# Mutating a nanobody against a nucleotide modification associated domain-containing protein

## The starting design

The starting design was a 119-residue nanobody, modelled against a nucleotide modification associated domain-containing protein from Oscillospiraceae.

Target sequence: MVWESKKHVVPRLDYFENQGVMTGSKEFPRVDHMIDEFRYKLETVGESIKGYVWHGPYCYNYCRDNGQIKAEAEFPLTKEGTDEIFHWLEEMYTVMERESRVGN

Starting nanobody: EVQLVESGGGVVQPGGSLRLSCAASGSNFSDYIMAWYRQAPGKQRELVALIFPSGNAVSADSVKGRFTISRVNAKDTVYLQMNSLRPEDTALYYCYMRDYYSDDYTKYWGQGTLVTVSS

Predicted complex (target, then binder):
Amino acid sequence: MVWESKKHVVPRLDYFENQGVMTGSKEFPRVDHMIDEFRYKLETVGESIKGYVWHGPYCYNYCRDNGQIKAEAEFPLTKEGTDEIFHWLEEMYTVMERESRVGN
Amino acid sequence: EVQLVESGGGVVQPGGSLRLSCAASGSNFSDYIMAWYRQAPGKQRELVALIFPSGNAVSADSVKGRFTISRVNAKDTVYLQMNSLRPEDTALYYCYMRDYYSDDYTKYWGQGTLVTVSS
Repeated sequence: MVWESKKHVVPRLDYFENQGVMTGSKEFPRVDHMIDEFRYKLETVGESIKGYVWHGPYCYNYCRDNGQIKAEAEFPLTKEGTDEIFHWLEEMYTVMERESRVGN
Repeated sequence: EVQLVESGGGVVQPGGSLRLSCAASGSNFSDYIMAWYRQAPGKQRELVALIFPSGNAVSADSVKGRFTISRVNAKDTVYLQMNSLRPEDTALYYCYMRDYYSDDYTKYWGQGTLVTVSS
């Protein structure tokens, strides 16, 4: 289990229905977060929730403009979609944690 | 006992197509997240595509527009349609299954099927 609960990772549906935008992060074990960490952004786009993940430490705008977004995904603007986002983030964290160990 | 059996790998020229299949047994397939991972020699295993019980799918940017994951719950089978293949797609492709609805995130892996893209 990557996070203890969804509540600290993905907002409730109404946040996205109100056009909410958020970013979050999680440190990789034994990795200095000033060198690398898991970063993500979630935002409503039309009738979907769009998610982005990238290797830190730089912000979303910098990484987007430099082609450094690791992955993007789109989910339905529904309660089920928020659950799918959480599971996708868990899968991506696991992949990117493995990358952080090899890169070091 | 859960078992995942991949098939459909082979040797193909750049620009070619392949369809991978993964048959699952020993589980209630429709309740699981299914995915394809791949590992090239000397590289880390990476997520290629993932499909939820709902049928919603996500894929890696490197394969978007070329690979499509799908599932047929009545056959307990997940597929990866791979089009416009490139040499960098050469890898051992693994089927992956994980529980979606419970906090027991037990993960199951197939043995892998080799895809080689060469001229």

Residues are numbered sequentially along each chain, without an antibody numbering scheme. All structures and outcomes here were computed, and none was confirmed by experiment.

The nanobody lay across an acidic helical surface and a neighbouring strand. Its CDR2 loop met the target's Ala73, Phe75, Glu84 and Trp88, while CDR3 reached the target's His87, Glu90, Glu91 and Met1. Ile33 of CDR1 also rested on His87. From the framework, Tyr37 hydrogen-bonded to the target's Glu91, and Gln44 touched its Val102.

Each candidate carried nanobody mutations and was compared with the parent sequence, the best design up to that point.

## p.Phe52Lys

The CDR2 mutation p.Phe52Lys greatly reduced predicted binding and was discarded. Phe52 had lain against the target's Phe75 and Glu84, whereas the lysine candidate could not be placed reliably. A positive charge might seem suited to a nearby glutamate, but a flexible lysine probably could not replace the ring's broad nonpolar surface.

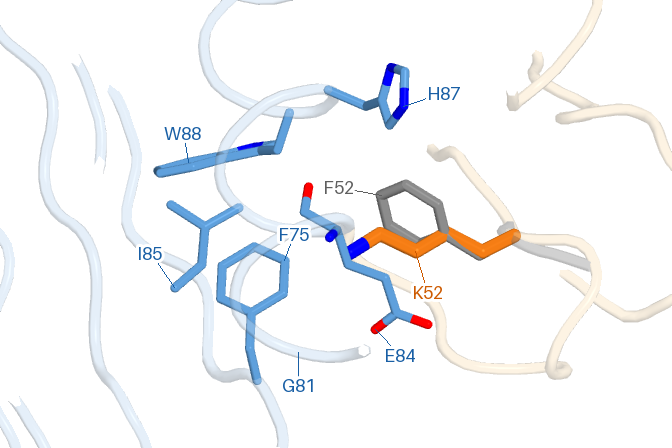
Overlay of p.Phe52Lys on the parent's pose near target Phe75, Glu84 and Trp88, with the old side chain gray, the new one orange and target residues blue. Dashes in these pictures mark polar contacts in a single prediction; a bond that most other predictions lack is treated as absent in the text.

## p.Tyr100Phe

In CDR3, p.Tyr100Phe was predicted to be beneficial and entered the parent sequence. Like the tyrosine, Phe100 packed against the target's His87 and hydrogen-bonded to it through the backbone, but it also reached Asp83 and Glu84. Removing the hydroxyl may have let the ring settle closer to the helix. The gain came although nanobody Tyr37 lost contact with target Val95.

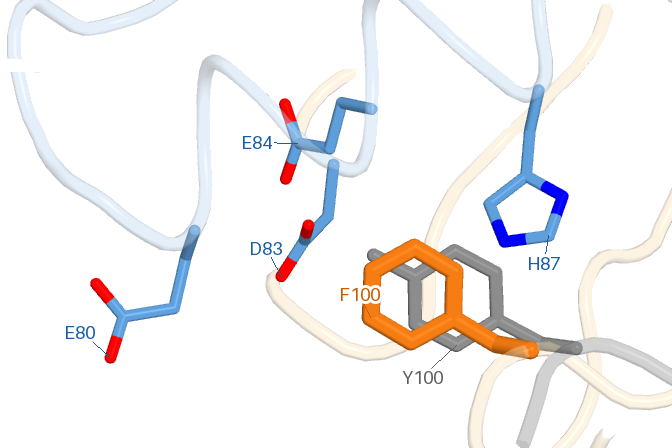
The p.Tyr100Phe site with target Glu80, Asp83, Glu84 and His87.

## p.Asn56Ser and p.Tyr105Trp

Together, p.Asn56Ser in CDR2 and p.Tyr105Trp in CDR3 sharply reduced predicted binding, and neither was kept. Asn56 had hydrogen-bonded to the target's Glu84, and Tyr105 had rested on Met1 and Glu90. Serine may have been too short or tryptophan too bulky, but the candidate's position on the target was too uncertain to tell.

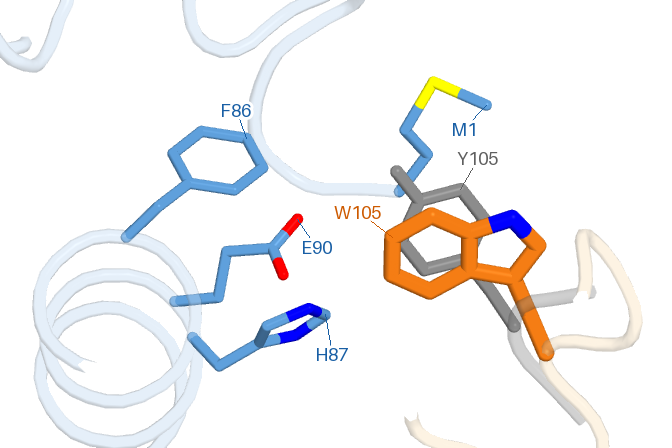
The p.Tyr105Trp site with target Met1, Phe86, His87 and Glu90.

## p.Phe52Arg and p.Ser54Gly

The CDR2 pair p.Phe52Arg and p.Ser54Gly was predicted to be strongly deleterious and was dropped. No dependable binding arrangement emerged. The mutations removed both the ring against the target's Phe75 and the serine hydroxyl bonded to Glu84. Their effects could not be separated, although the result agreed with the earlier lysine in suggesting that charge was a poor substitute for Phe52.

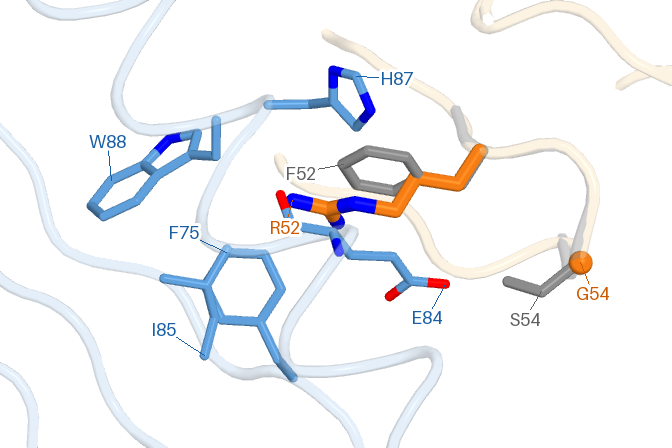
Overlay of p.Phe52Arg and p.Ser54Gly on the parent's pose near target Phe75, Glu84 and Trp88.

## p.Asn56His and p.Ser59Thr

Predicted binding improved with p.Asn56His and p.Ser59Thr, and both CDR2 mutations were carried forward. His56 kept the hydrogen bond to the target's Glu84, added one to the Glu74 backbone, and packed against Phe75, Pro76 and Glu84. Its ring thus linked the strand to the helix, while nanobody Lys64 lost its bond to the target's Glu72 backbone.

Neither serine nor threonine at position 59 made lasting contact with the target. Histidine was therefore the likelier source of the gain, though it was not tested alone.

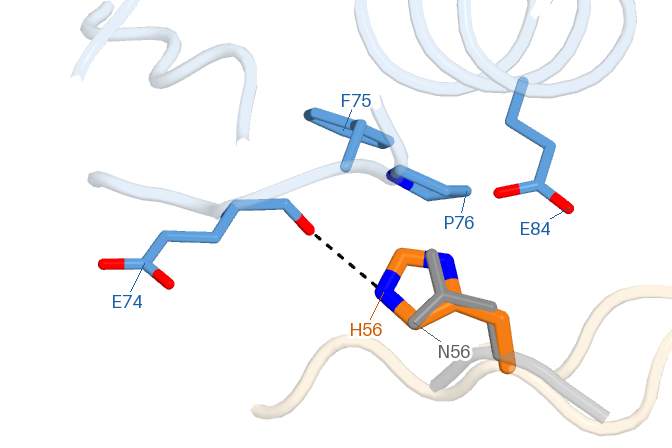
The p.Asn56His site with target Glu74, Phe75, Pro76 and Glu84.

## p.His56Tyr

With p.His56Tyr, predicted binding was greatly reduced, so the histidine stayed. The candidate had no reliable placement on the target. Tyrosine is longer than histidine and lacks its ring nitrogens, so it probably could not fit between the target's Glu74 backbone and Glu84 while bonding to them.

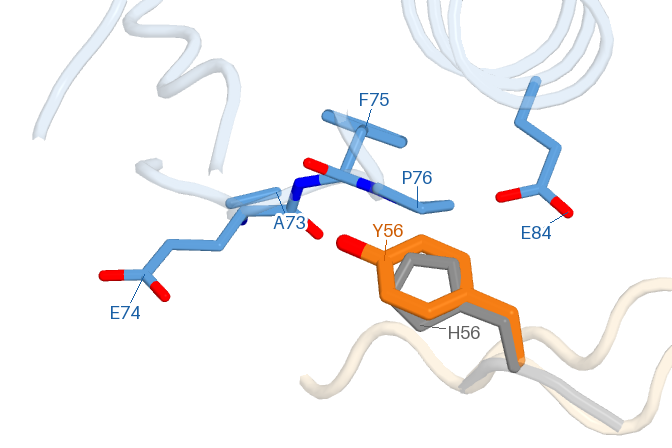
Overlay of p.His56Tyr on the parent's pose near target Glu74, Phe75, Pro76 and Glu84.

## p.Asp103Glu

The CDR3 mutation p.Asp103Glu was predicted to be neutral and was not adopted. Asp103 had touched the target's Met1 in the starting design, but by now it made no persistent contact, and neither did glutamate. Lengthening the side chain while keeping its charge apparently mattered little here.

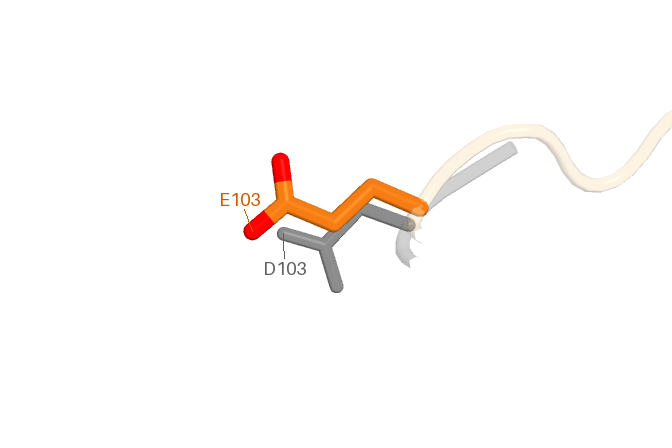
The p.Asp103Glu site, with no target residue near enough to be drawn.

## p.Arg98Gln

Introducing p.Arg98Gln into CDR3 severely reduced predicted binding, and arginine was retained. Arg98 had packed against the target's His87 and formed salt bridges with Glu90 and Glu91. The shorter, uncharged glutamine only grazed His87 and Glu91. This acidic patch appeared to need the reach and positive charge that arginine supplied.

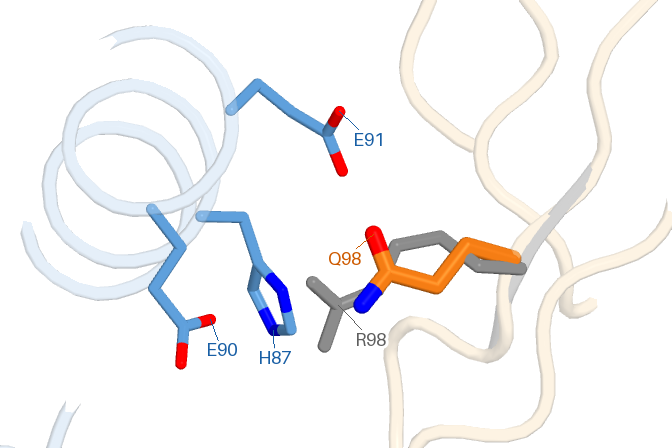
The p.Arg98Gln site with target His87, Glu90 and Glu91.

## p.Phe100Leu and p.Tyr105Phe

Combining p.Phe100Leu with p.Tyr105Phe was predicted to be highly deleterious, and the parent sequence stood. Phe100 had spread across the target's Glu80, Asp83, Glu84 and His87. Leucine touched only His87, and the backbone hydrogen bond was gone. Phe105 stayed on the target's Met1 and added Val2, while nanobody Tyr37 regained target Val95, but these additions evidently did not compensate.

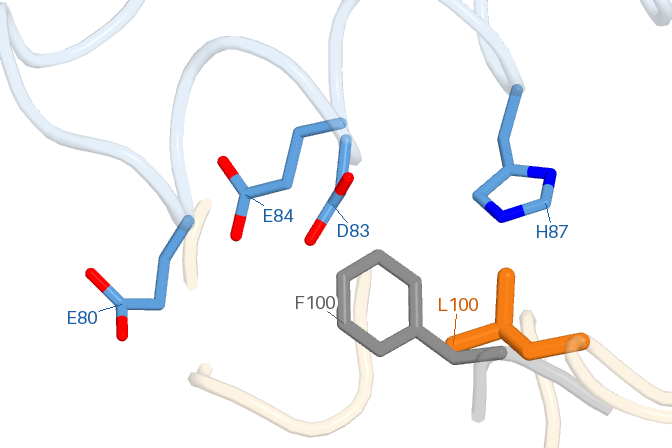
The p.Phe100Leu site in the double mutant, with target Glu80, Asp83, Glu84 and His87.

## p.Phe100Leu

On its own, p.Phe100Leu reduced predicted binding and was set aside. Contact again shrank to the target's His87, without the backbone hydrogen bond, suggesting that a branched hydrophobic side chain could not cover the helix as a flat ring did. The loss was smaller than in the double mutant, so p.Tyr105Phe had probably added a cost that its contacts did not explain.

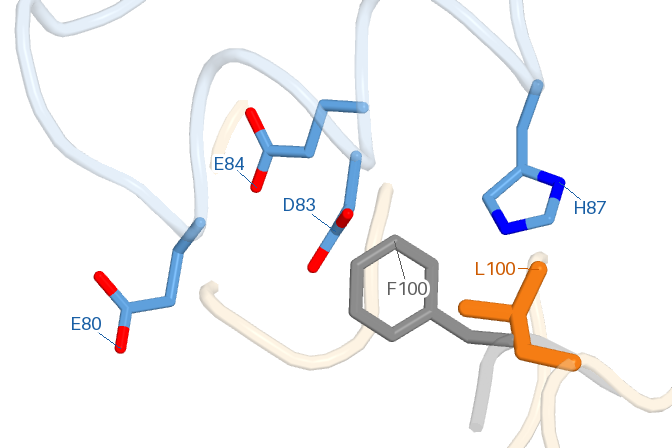
The p.Phe100Leu site with target Glu80, Asp83, Glu84 and His87.

## p.Val58Gly

Predicted binding was much reduced by p.Val58Gly in CDR2, which was rejected. Valine had sat against the target's Ala73 and Phe75, whereas glycine merely brushed Glu72 and Ala73. Nearby, nanobody His56 lost its hydrogen bonds to the target's Glu74 and Glu84, so the valine may also have held the loop in position. New packing by nanobody Tyr37, Leu47 and Leu50, on target Val95, Met92 and Trp88 respectively, did not make up the loss.

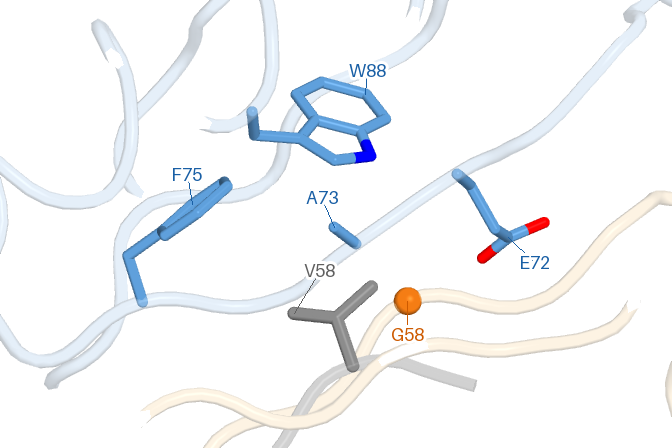
The p.Val58Gly site with target Glu72, Ala73, Phe75 and Trp88.

## p.Ile33Phe

In CDR1, p.Ile33Phe improved predicted binding and became part of the parent sequence. Isoleucine had touched only the target's His87, while phenylalanine extended to Glu91 as well. These residues lie one helical turn apart, and the larger ring probably covered the surface between them more fully.

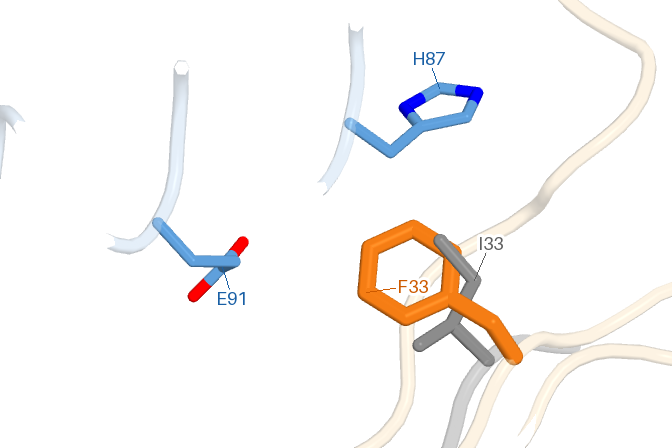
The p.Ile33Phe site with target His87 and Glu91.

## p.Tyr96Lys and p.Asp103Glu

The CDR3 pair p.Tyr96Lys and p.Asp103Glu was predicted to be deleterious and was not kept. Tyr96 had both packed against and hydrogen-bonded to the target's Glu91, and lysine replaced these interactions with a salt bridge. Position 103 remained out of contact, and its mutation had been neutral in an earlier parent. The loss therefore probably arose at position 96, where a ring bearing a hydroxyl seemed to serve better than a flexible charge.

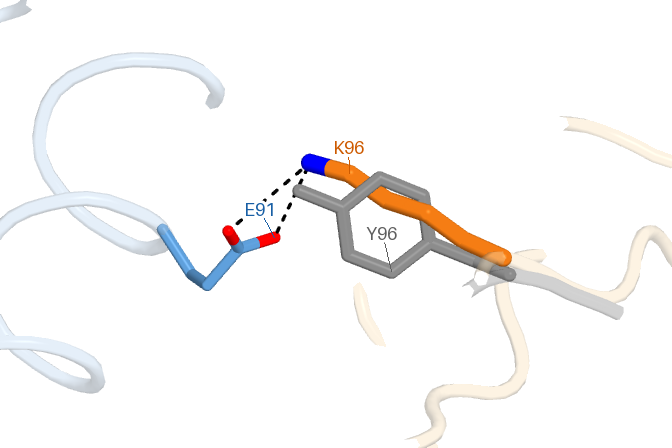
The p.Tyr96Lys site with target Glu91.

## p.Tyr105Trp and p.Lys107Val

A candidate with p.Tyr105Trp and p.Lys107Val in CDR3 showed reduced predicted binding and was discarded. Tryptophan rested on the target's Met1 as tyrosine had, gaining no new partner. Valine gave up the lysine's glancing contact with target Thr94, and nanobody Arg98 lost a hydrogen bond to target His87. Either the added bulk or the lost positive charge could have contributed.

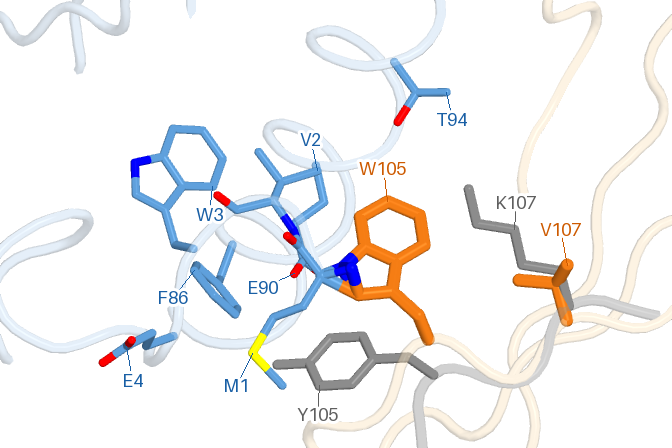
The p.Tyr105Trp and p.Lys107Val sites with target Met1, Glu90 and Thr94.

## p.Tyr105Arg and p.Lys107Gln

With p.Tyr105Arg and p.Lys107Gln, predicted binding was essentially unchanged, and the parent sequence was retained. Arg105 exchanged packing on the target's Met1 for a salt bridge with Glu90. Gln107 made no sustained contact, and nanobody Leu50 no longer packed against target Glu91. The salt bridge may have balanced these losses. In this combination, at least, position 105 did not require a ring.

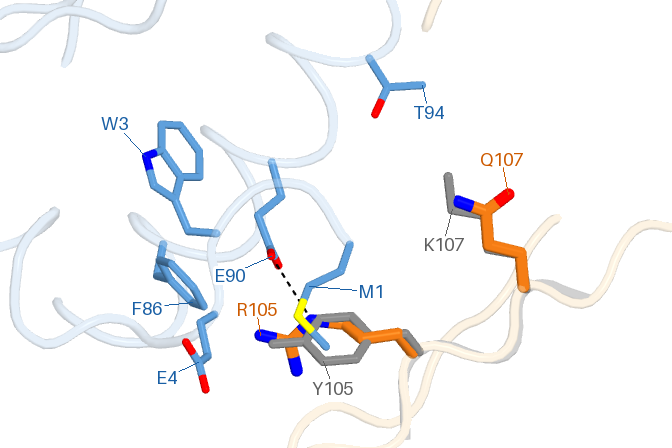
The p.Tyr105Arg and p.Lys107Gln sites with target Met1, Glu90 and Thr94.

## p.Phe33Ala and p.Phe100Trp

Pairing p.Phe33Ala with p.Phe100Trp was predicted to be strongly deleterious, so both phenylalanines remained. Ala33 lost the target's Glu91 and scarcely reached His87. Trp100 still covered Asp83, Glu84 and His87, but lost Glu80 and the backbone hydrogen bond. Elsewhere in the nanobody, Phe52 gained contact with target His87 and Leu50 lost target Glu91. Both mutations plausibly disturbed the packing around His87, though neither was isolated.

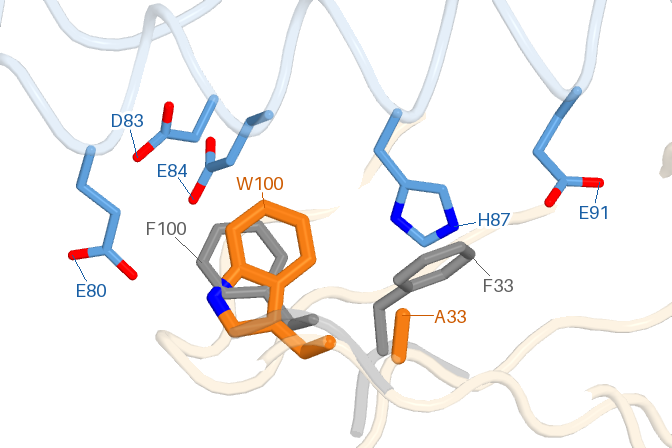
The p.Phe33Ala and p.Phe100Trp sites with target Glu80, Asp83, Glu84, His87 and Glu91.

## p.Ser102Thr

The CDR3 mutation p.Ser102Thr left predicted binding about the same and was not carried forward. Neither residue engaged the target consistently, so the extra methyl group had little to act on. Nanobody Leu50 again lost its packing on target Glu91, suggesting that this contact contributed little.

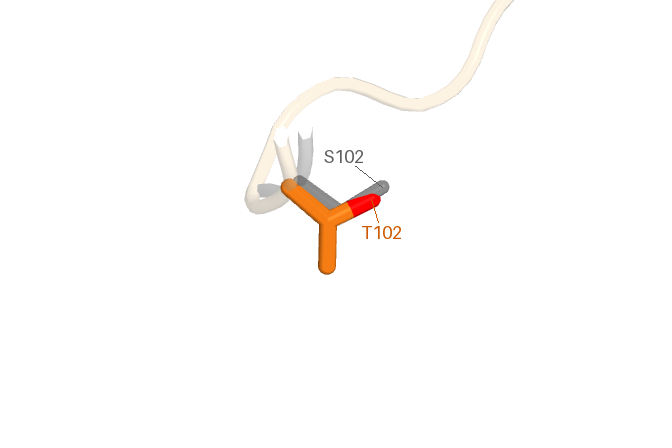
The p.Ser102Thr site, with no target residue within drawing range.

## The resulting design and what the target favors

The best design carried p.Ile33Phe, p.Asn56His, p.Ser59Thr and p.Tyr100Phe. Its predicted binding was greatly improved over the start, and its interface was modelled with confidence.

Final nanobody: EVQLVESGGGVVQPGGSLRLSCAASGSNFSDYFMAWYRQAPGKQRELVALIFPSGHAVTADSVKGRFTISRVNAKDTVYLQMNSLRPEDTALYYCYMRDFYSDDYTKYWGQGTLVTVSS

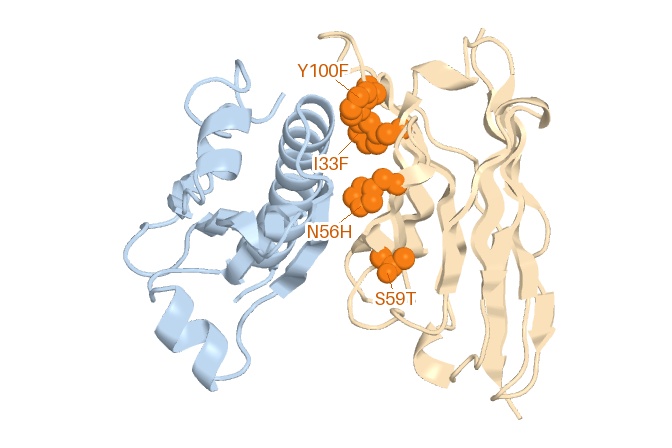
The whole final complex, with the target pale blue, the nanobody pale orange and side chains that differ from the start as orange spheres.

Along the target's helix, the predictions favored flat rings around His87. Phenylalanine suited nanobody position 33, reaching target Glu91, and position 100, covering the surface from target Glu80 to His87. Charge belonged at position 98, where arginine engaged the target's Glu90 and Glu91, supported by tyrosine at position 96.

Toward the strand, the predictions favored phenylalanine at nanobody position 52 and valine at 58, both against the target's Phe75. Histidine at 56 supplied a compact polar ring that bonded to the Glu74 backbone and to Glu84, which also accepted a hydrogen bond from nanobody Ser54. Positions 102 and 103 tolerated conservative changes without benefit.

The predictions argued against removing the charge at nanobody position 98, the side chain at 58 or the ring at 100, and against replacing histidine with tyrosine at 56. They also disfavored trading the rings at 52 and 96 for positive charges. Acidic as this surface was, the modelled gains came with closer packing and well-placed hydrogen bonds, and none came from added charge.